Designing a minibinder against a CopZ zinc binding domain

This site asked a binder to recognize a largely polar surface of loops and short helical stretches, where acidic and basic side chains lay among scattered hydrophobic ones. Polar groups are already well served by water, so a binder must compensate for whatever solvent it displaces. The target was a CopZ zinc binding domain-containing protein from Gammaproteobacteria, possibly a single domain of it.

Target sequence: MSNCCGGSKKIDKKAMCPECQGEYKLVLLDTLLHQLASPHNQSIKEQSFYFCSSPECNIVYFGSAGDCYNVEQVRSPVGQKQTVASRLICYCFDISVQAASDDLNKNGASEIKEFVKAQTQAKRCACEIRNPSGKCCLVDFPN

Starting binder, a helical design of 79 residues: SELMDYFLEILKELGIKPTEEEIKKYIEDGNEFVNIAKYFINKSRKEQIKRFRKFFKYVLNENVSEKDLSKFVDIAFKQ

Folding the sequences together gives this model.
Amino acid sequence: MSNCCGGSKKIDKKAMCPECQGEYKLVLLDTLLHQLASPHNQSIKEQSFYFCSSPECNIVYFGSAGDCYNVEQVRSPVGQKQTVASRLICYCFDISVQAASDDLNKNGASEIKEFVKAQTQAKRCACEIRNPSGKCCLVDFPN
Amino acid sequence: SELMDYFLEILKELGIKPTEEEIKKYIEDGNEFVNIAKYFINKSRKEQIKRFRKFFKYVLNENVSEKDLSKFVDIAFKQ
Repeated sequence: MSNCCGGSKKIDKKAMCPECQGEYKLVLLDTLLHQLASPHNQSIKEQSFYFCSSPECNIVYFGSAGDCYNVEQVRSPVGQKQTVASRLICYCFDISVQAASDDLNKNGASEIKEFVKAQTQAKRCACEIRNPSGKCCLVDFPN
Repeated sequence: SELMDYFLEILKELGIKPTEEEIKKYIEDGNEFVNIAKYFINKSRKEQIKRFRKFFKYVLNENVSEKDLSKFVDIAFKQ
């Protein structure tokens, strides 16, 4: 933790969703600047934001100052809030759960997952803005 | 807004001519451009360029030269 004259503020790395009460991780403003649909992206207040990944909860982003954004206020389909097979798990390459599952079942190992892994290692993916969670999509691939 | 008008000029400079089907997408991209400028006004020029590089490359899918990127950023933050 860095200190500075005139005060310092700690940002909690996890927070509880006000609706579902689950604990979720910090998401960067960079993600919200891309993900929030107009006009909801025009008055984002300075605060810490968190991503609720529960498919049973309508809140996608919630903030330390009490602001909340739901699935209707996000420009991307939020795959983490869906249960259909066509839901996206990789937003950089538009890969669905169905495509990844079909690939895995056909070969016993996913060629698509290995492709995405190689692209991520080569820094050709920007999950911090393209994935609504702001996190790497590899964890969402079926095994 | 003046920044939205500038974004539209950037599209023309890049040779992007949106079809009727693409108009809604490019308007939303323009809103993102304006919001990046708004929220990064007090960041260093290096951070501003870094954020806009991501925007052009991954949102617009345009490989903009670093010279053009620097120009776009400098103009966006003077308005």

All structures and effects described here were model predictions, and none was tested experimentally. Each step made substitutions in the binder and was compared with the baseline, meaning the best design up to that point.

1. Asn35→Tyr replaced a helix 2 residue that hydrogen bonded to the side chain and backbone of target Asn41. Predicted affinity fell sharply. The variant could not be placed reliably on the target, perhaps because a bulky ring did not fit where the small amide had been.

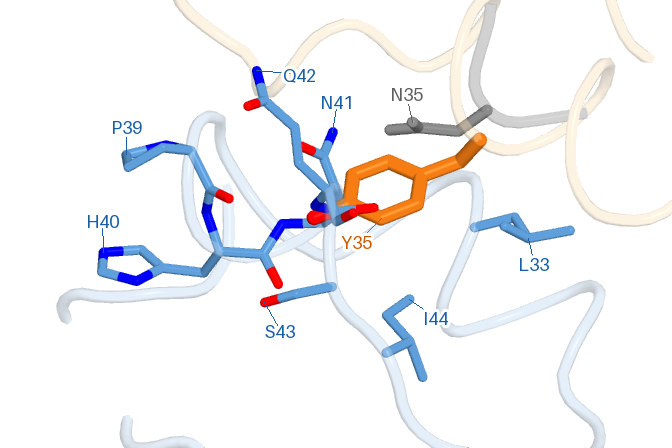
Asn35→Tyr overlaid on the earlier pose, with the old side chain gray, the new one orange and target residues, including Asn41 and Gln42, blue. Here and below, any dashes link polar atoms that lie close in one sampled model; the description keeps to bonds found in a majority of the models.

2. Lys17→Glu reversed the charge of a loop residue that had no lasting contact with the target. It was predicted to be helpful and entered the baseline. The glutamate made no lasting contact either, so the interface did not explain the gain.

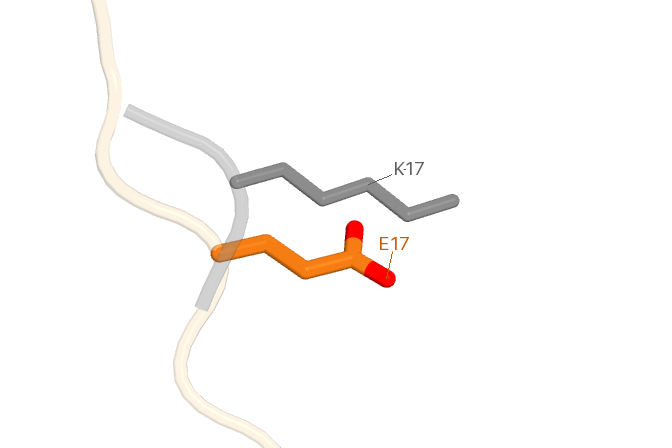
Lys17→Glu, with no target residue near enough to show.

3. Glu32→His, Phe52→Ala and Ala76→Leu came together. Glu32, in helix 2, lay against target Leu33 and His34, hydrogen bonded to the latter and formed a salt bridge with target Arg75. The other two, in helices 3 and 4, had no steady target partners. Predicted affinity rose, and all three were carried forward. In a shifted pose, His32 hydrogen bonded to the target backbone at Leu33 and His34 and to Arg75, while resting against His34 and Arg75. Binder Ile36 and Lys38 gained packing, although some contacts went, including binder Asn31's bond to target Ser38. His32 seemed the likeliest contributor, but this step did not isolate it.

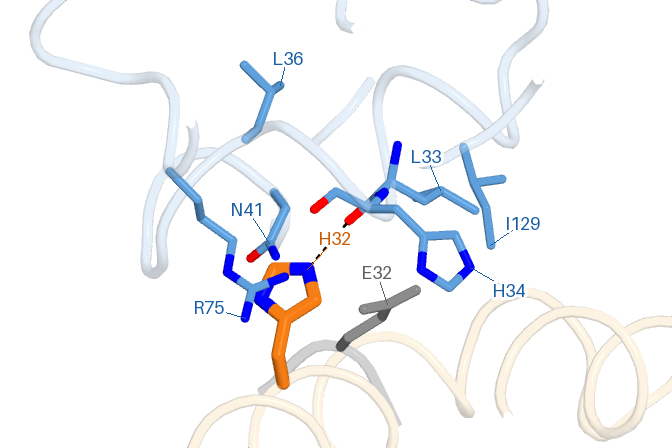
Glu32→His beside target Leu33, His34 and Arg75.

4. Tyr39→Val changed a helix 2 residue that leaned on target Leu33 and Asn41 and hydrogen bonded to the target backbone from Asn41 through Ile44. The substitution was predicted to be very harmful. Valine reached only target Leu33, and binder Lys38 stopped packing against target Gln42. The short, branched side chain probably could not span the distance to that loop.

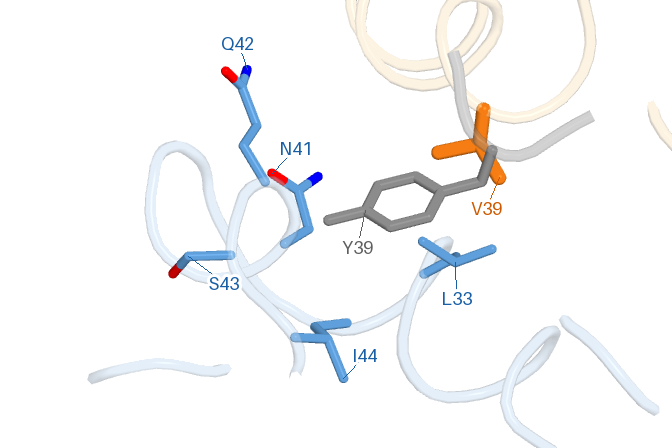
Tyr39→Val with target Leu33 and Asn41 through Ile44.

5. Leu14→Lys, Tyr39→Val and Phe40→Tyr were combined. Of the old residues, only Tyr39 engaged the target, at Leu33 and the Asn41 loop; Leu14 in helix 1 and Phe40 in helix 2 had no persistent contacts. Predicted affinity dropped far below the baseline. Tyr40 gained a hydrogen bond to target Asp30 and Lys14 found no partner, while Val39 again kept only target Leu33. Given step 4, the valine was probably enough to explain the loss.

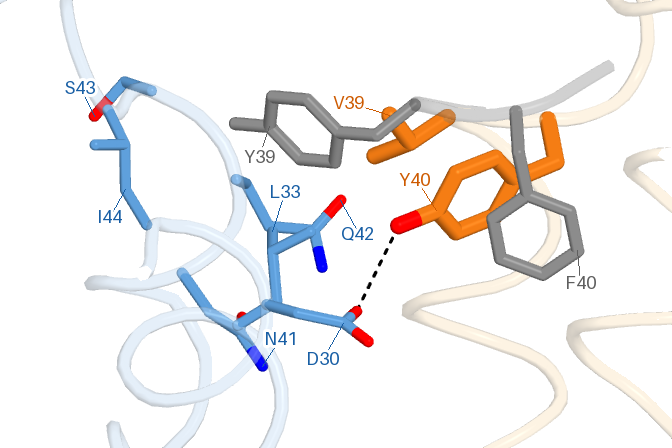
Tyr39→Val and Phe40→Tyr near target Asp30, Leu33 and Asn41.

6. Tyr39→Phe removed just the hydroxyl from the residue that bonded to the backbone of the target's Asn41 loop. This was predicted to be harmless, leaving things about level, and the baseline kept tyrosine. Phenylalanine lost the hydrogen bonds but sat against target Leu33, Asn41 and Gln42. The ring therefore appeared to matter more than the hydroxyl, whose bonds may only have repaid the cost of leaving water.

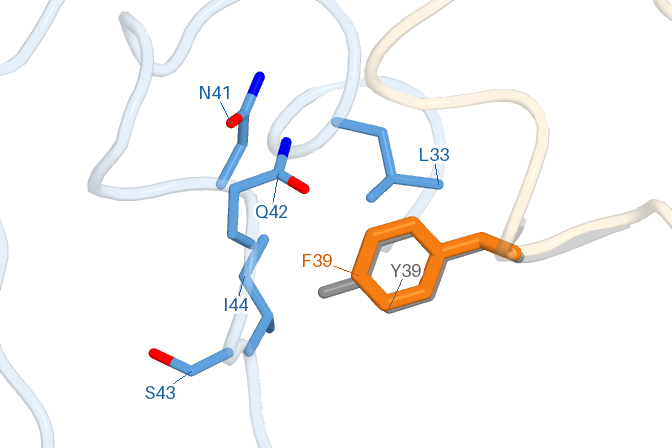
Tyr39→Phe alongside target Leu33, Asn41 and Gln42.

7. His32→Tyr enlarged the ring that bridged target Arg75 and the target backbone at Leu33 and His34. A steep fall in predicted affinity followed. No dependable binding arrangement emerged; plausibly, tyrosine was too long and could not reproduce the bonding geometry of the imidazole.

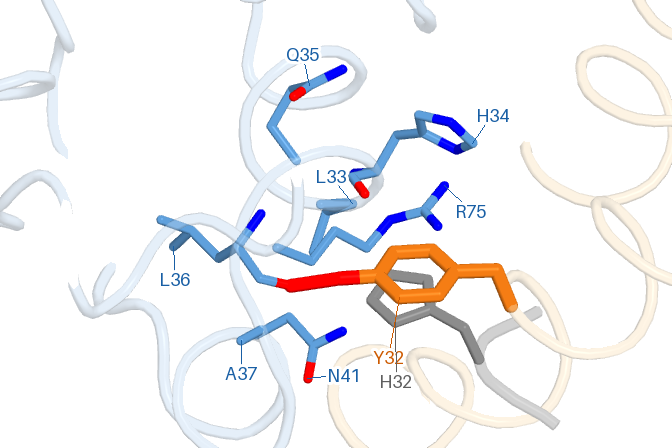
His32→Tyr among target Leu33, His34 and Arg75.

8. Ile36→Asp, Asn61→Asp and Asn63→Glu added three acids. Ile36, in helix 2, covered target Leu33 and His34. In a binder loop, Asn61 touched target Phe93 and bonded to the backbone of target Cys92, while Asn63 bonded to that of target Ala122. The set was predicted to be harmful. Asp36 retained only target Leu33, Asp61 formed a salt bridge with target Lys123, and Glu63 disengaged. Putting a carboxylate against leucine may have cost more than the new ion pair returned, though the three effects could not be separated.

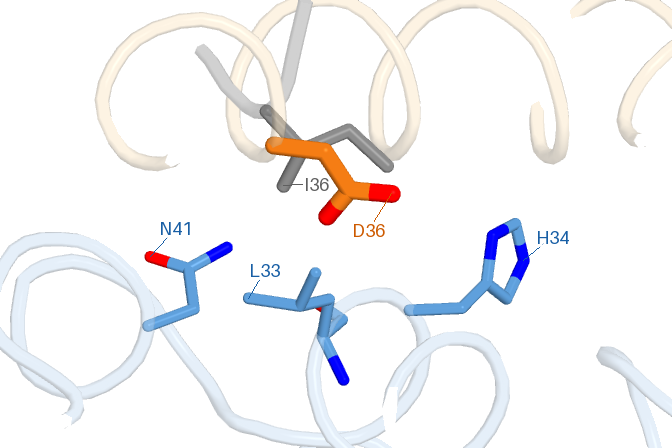
Ile36→Asp with target Leu33, His34 and Asn41.

9. Lys54→Leu replaced a helix 3 residue that formed salt bridges with target Asp30 and Glu128. Predicted affinity rose, making this the new baseline. Leucine rested against target Glu128, and binder Tyr39 regained packing with target Ile44. Exposed salt bridges often contribute little net energy, so a less flexible, helix-favoring side chain that was easier to desolvate may have been the better trade.

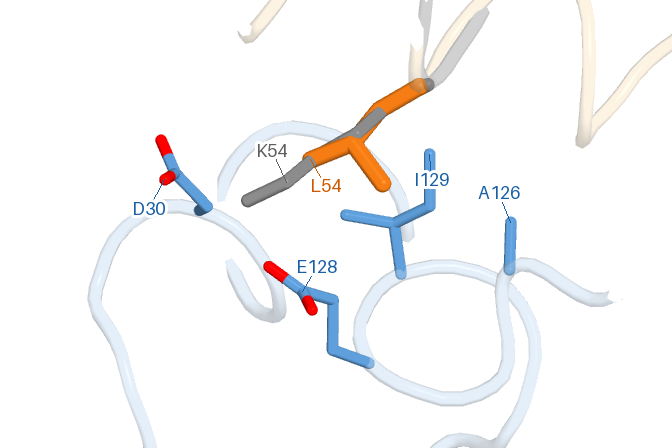
Lys54→Leu near target Asp30, Glu128 and Ile129.

10. Asn61→Gly removed a loop side chain that, in this baseline, lay against target Phe93. It was predicted to be harmful. Glycine merely grazed target Arg124, while binder Lys57 lost its contact with target Cys125 and binder Tyr58 its bond to target Arg75. Lost packing and a looser loop were both plausible causes.

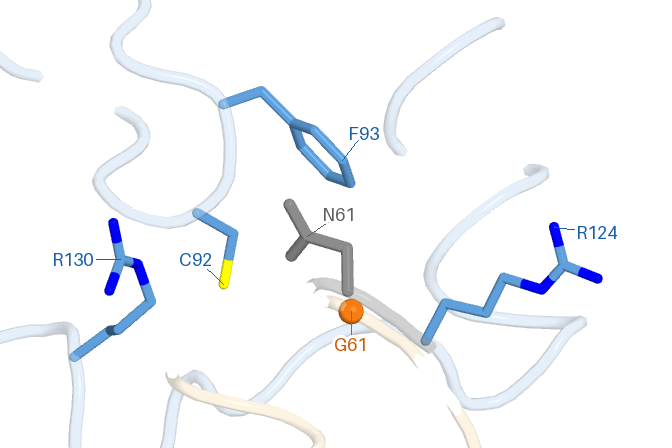
Asn61→Gly with target Cys92, Phe93 and Arg124.

11. His32→Glu, Tyr39→Val and Asn61→Val altered three contact points. On the target, His32 had held Leu33, His34 and Arg75; Tyr39 had met Leu33 and the Asn41 loop; and Asn61 had touched Phe93. Predicted affinity fell a long way. Glu32 bonded instead to target Ser38 and Asn41, Val39 lacked the backbone bonds, and Val61 met target Arg124, Cys125 and Arg130. Binder Phe33 and Ile36 both left target His34. Val39 was already a suspect, and the rearrangement around Glu32 may have added to the damage.

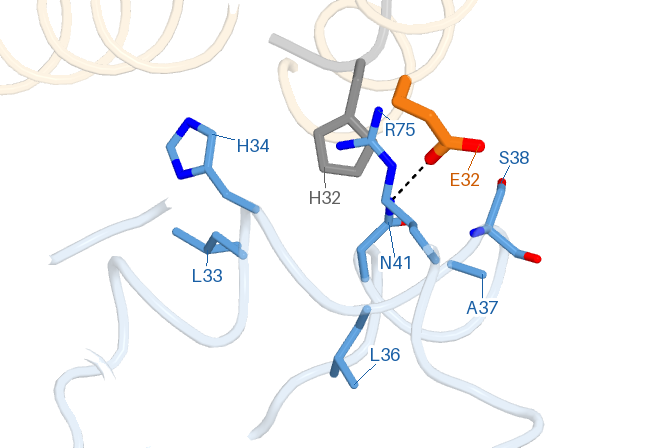
His32→Glu beside target His34, Ser38, Asn41 and Arg75.

12. His32→Glu was next joined by Asn61→Leu and Lys67→Glu. His32 had linked target Leu33, His34 and Arg75, Asn61 had adjoined target Phe93, and Lys67 in helix 4 had no regular target partner. This combination was predicted to be strongly harmful. Leu61 nestled against target Cys92, Phe93 and Arg130, and Glu67 stayed unengaged. Glu32 again turned toward target Ser38 and Asn41, and target His34 again lost binder Phe33 and Ile36. With Tyr39 intact, the repeated pattern pointed toward Glu32 without proving it responsible.

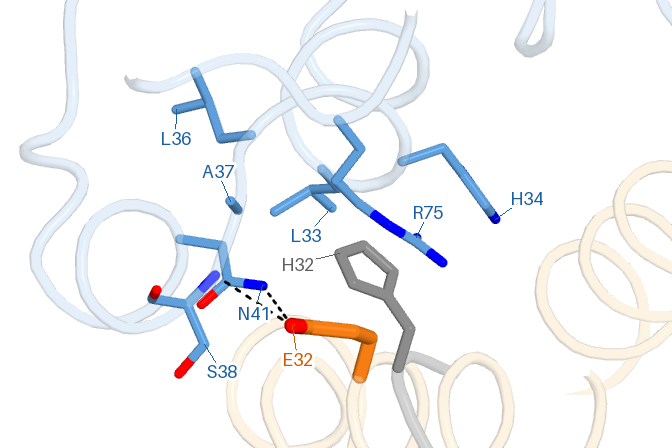
His32→Glu with target Leu33, His34, Ser38 and Arg75.

13. His32→Asp changed only the residue bonded to target Arg75 and the backbone of target Leu33 and His34. The fall in predicted affinity was large. Aspartate made a salt bridge with target Arg75 and a hydrogen bond to target Asn41, but histidine's backbone bonds vanished and binder Phe33 left target His34. Charge pairing apparently could not replace histidine's combination of shape and hydrogen bonding.

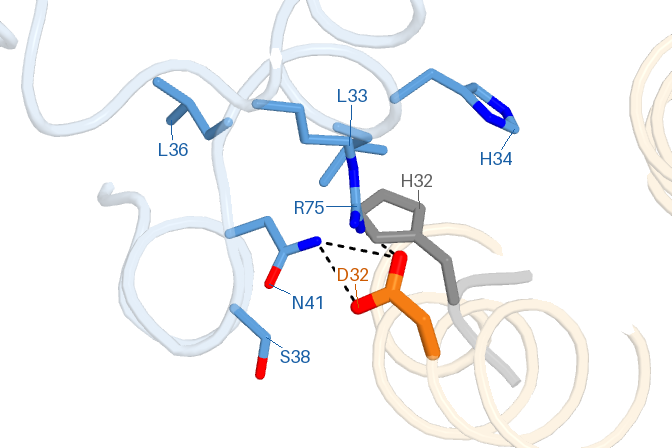
His32→Asp near target His34, Asn41 and Arg75.

14. Asn61→Ser put a smaller polar group in place of the amide touching target Phe93. Predicted affinity fell. Serine only brushed target Cys92, Phe93 and Arg124. Since glycine had also done worse, insufficient reach seemed a better shared explanation than loop flexibility alone.

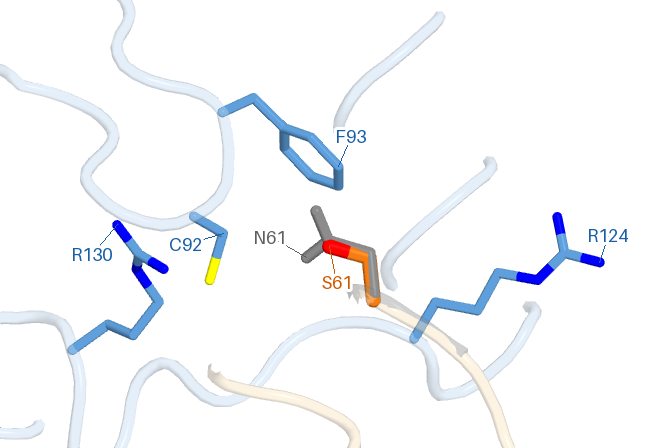
Asn61→Ser alongside target Cys92, Phe93 and Arg124.

15. Tyr39→Thr exchanged the aromatic residue lying against target Leu33, Asn41 and Ile44 for a small alcohol. The change was predicted to be severely harmful. Threonine contacted only target Leu33, and binder Lys38 lost its packing and backbone bond with target Gln42. A hydroxyl on a short side chain was seemingly no substitute for the ring.

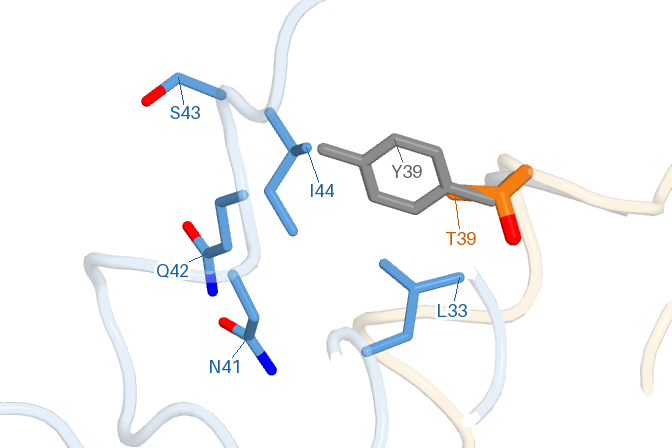
Tyr39→Thr with target Leu33 and Asn41 through Ile44.

16. Asn35→Ser, Tyr39→Trp and Arg51→Val were made together. Asn35 had bonded through its backbone to target Gln42, Tyr39 had engaged target Leu33 and the Asn41 loop, and Arg51 in helix 3 had formed a salt bridge with target Asp30. Predicted affinity fell drastically. With no trustworthy model of the complex, the cause remained open, and tryptophan could not be judged separately.

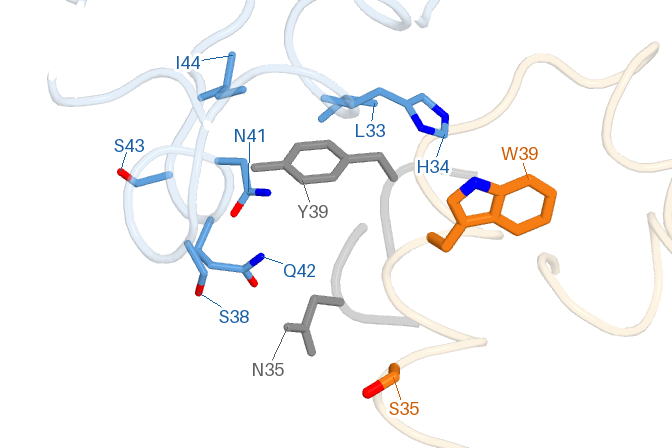
Tyr39→Trp and Asn35→Ser overlaid on the earlier pose, near target Leu33, Asn41 and Gln42.

The best design was the baseline from step 9, carrying Lys17→Glu, Glu32→His, Phe52→Ala, Lys54→Leu and Ala76→Leu. Its interface was modelled with confidence, and its predicted affinity was far above that of the starting binder.

Final sequence: SELMDYFLEILKELGIEPTEEEIKKYIEDGNHFVNIAKYFINKSRKEQIKRARLFFKYVLNENVSEKDLSKFVDILFKQ

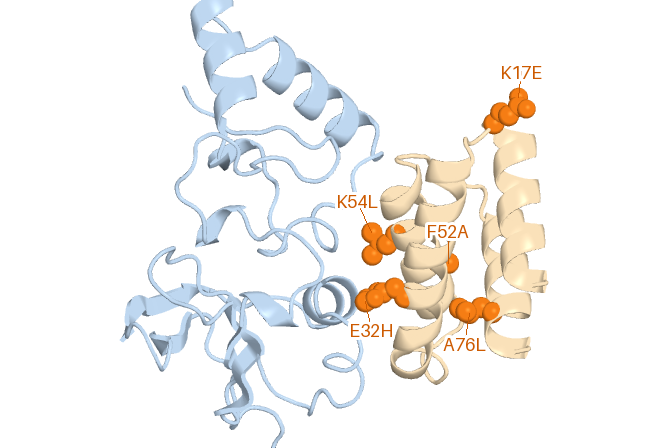
The final complex, with the target pale blue, the binder pale orange and side chains that differ from the start as orange spheres.

Overall, the predictions favored an interface carried by binder helix 2. Position 32 did best with histidine, which joined target Arg75 to the target backbone at Leu33 and His34, with binder Phe33 and Ile36 supplying hydrophobic cover nearby. Position 39 called for tyrosine or phenylalanine, reaching from target Leu33 to the Asn41 loop. Elsewhere on the binder, leucine was preferred to lysine at 54, and asparagine to glycine or serine at 61, beside target Phe93.

The predictions argued against tyrosine at binder positions 32 and 35, short branched residues at 39, and aspartate, and probably glutamate, at 32. An acid at 36 was suspect but never tested alone. On this polar target, they tended to favor a well-fitting side chain over an extra salt bridge.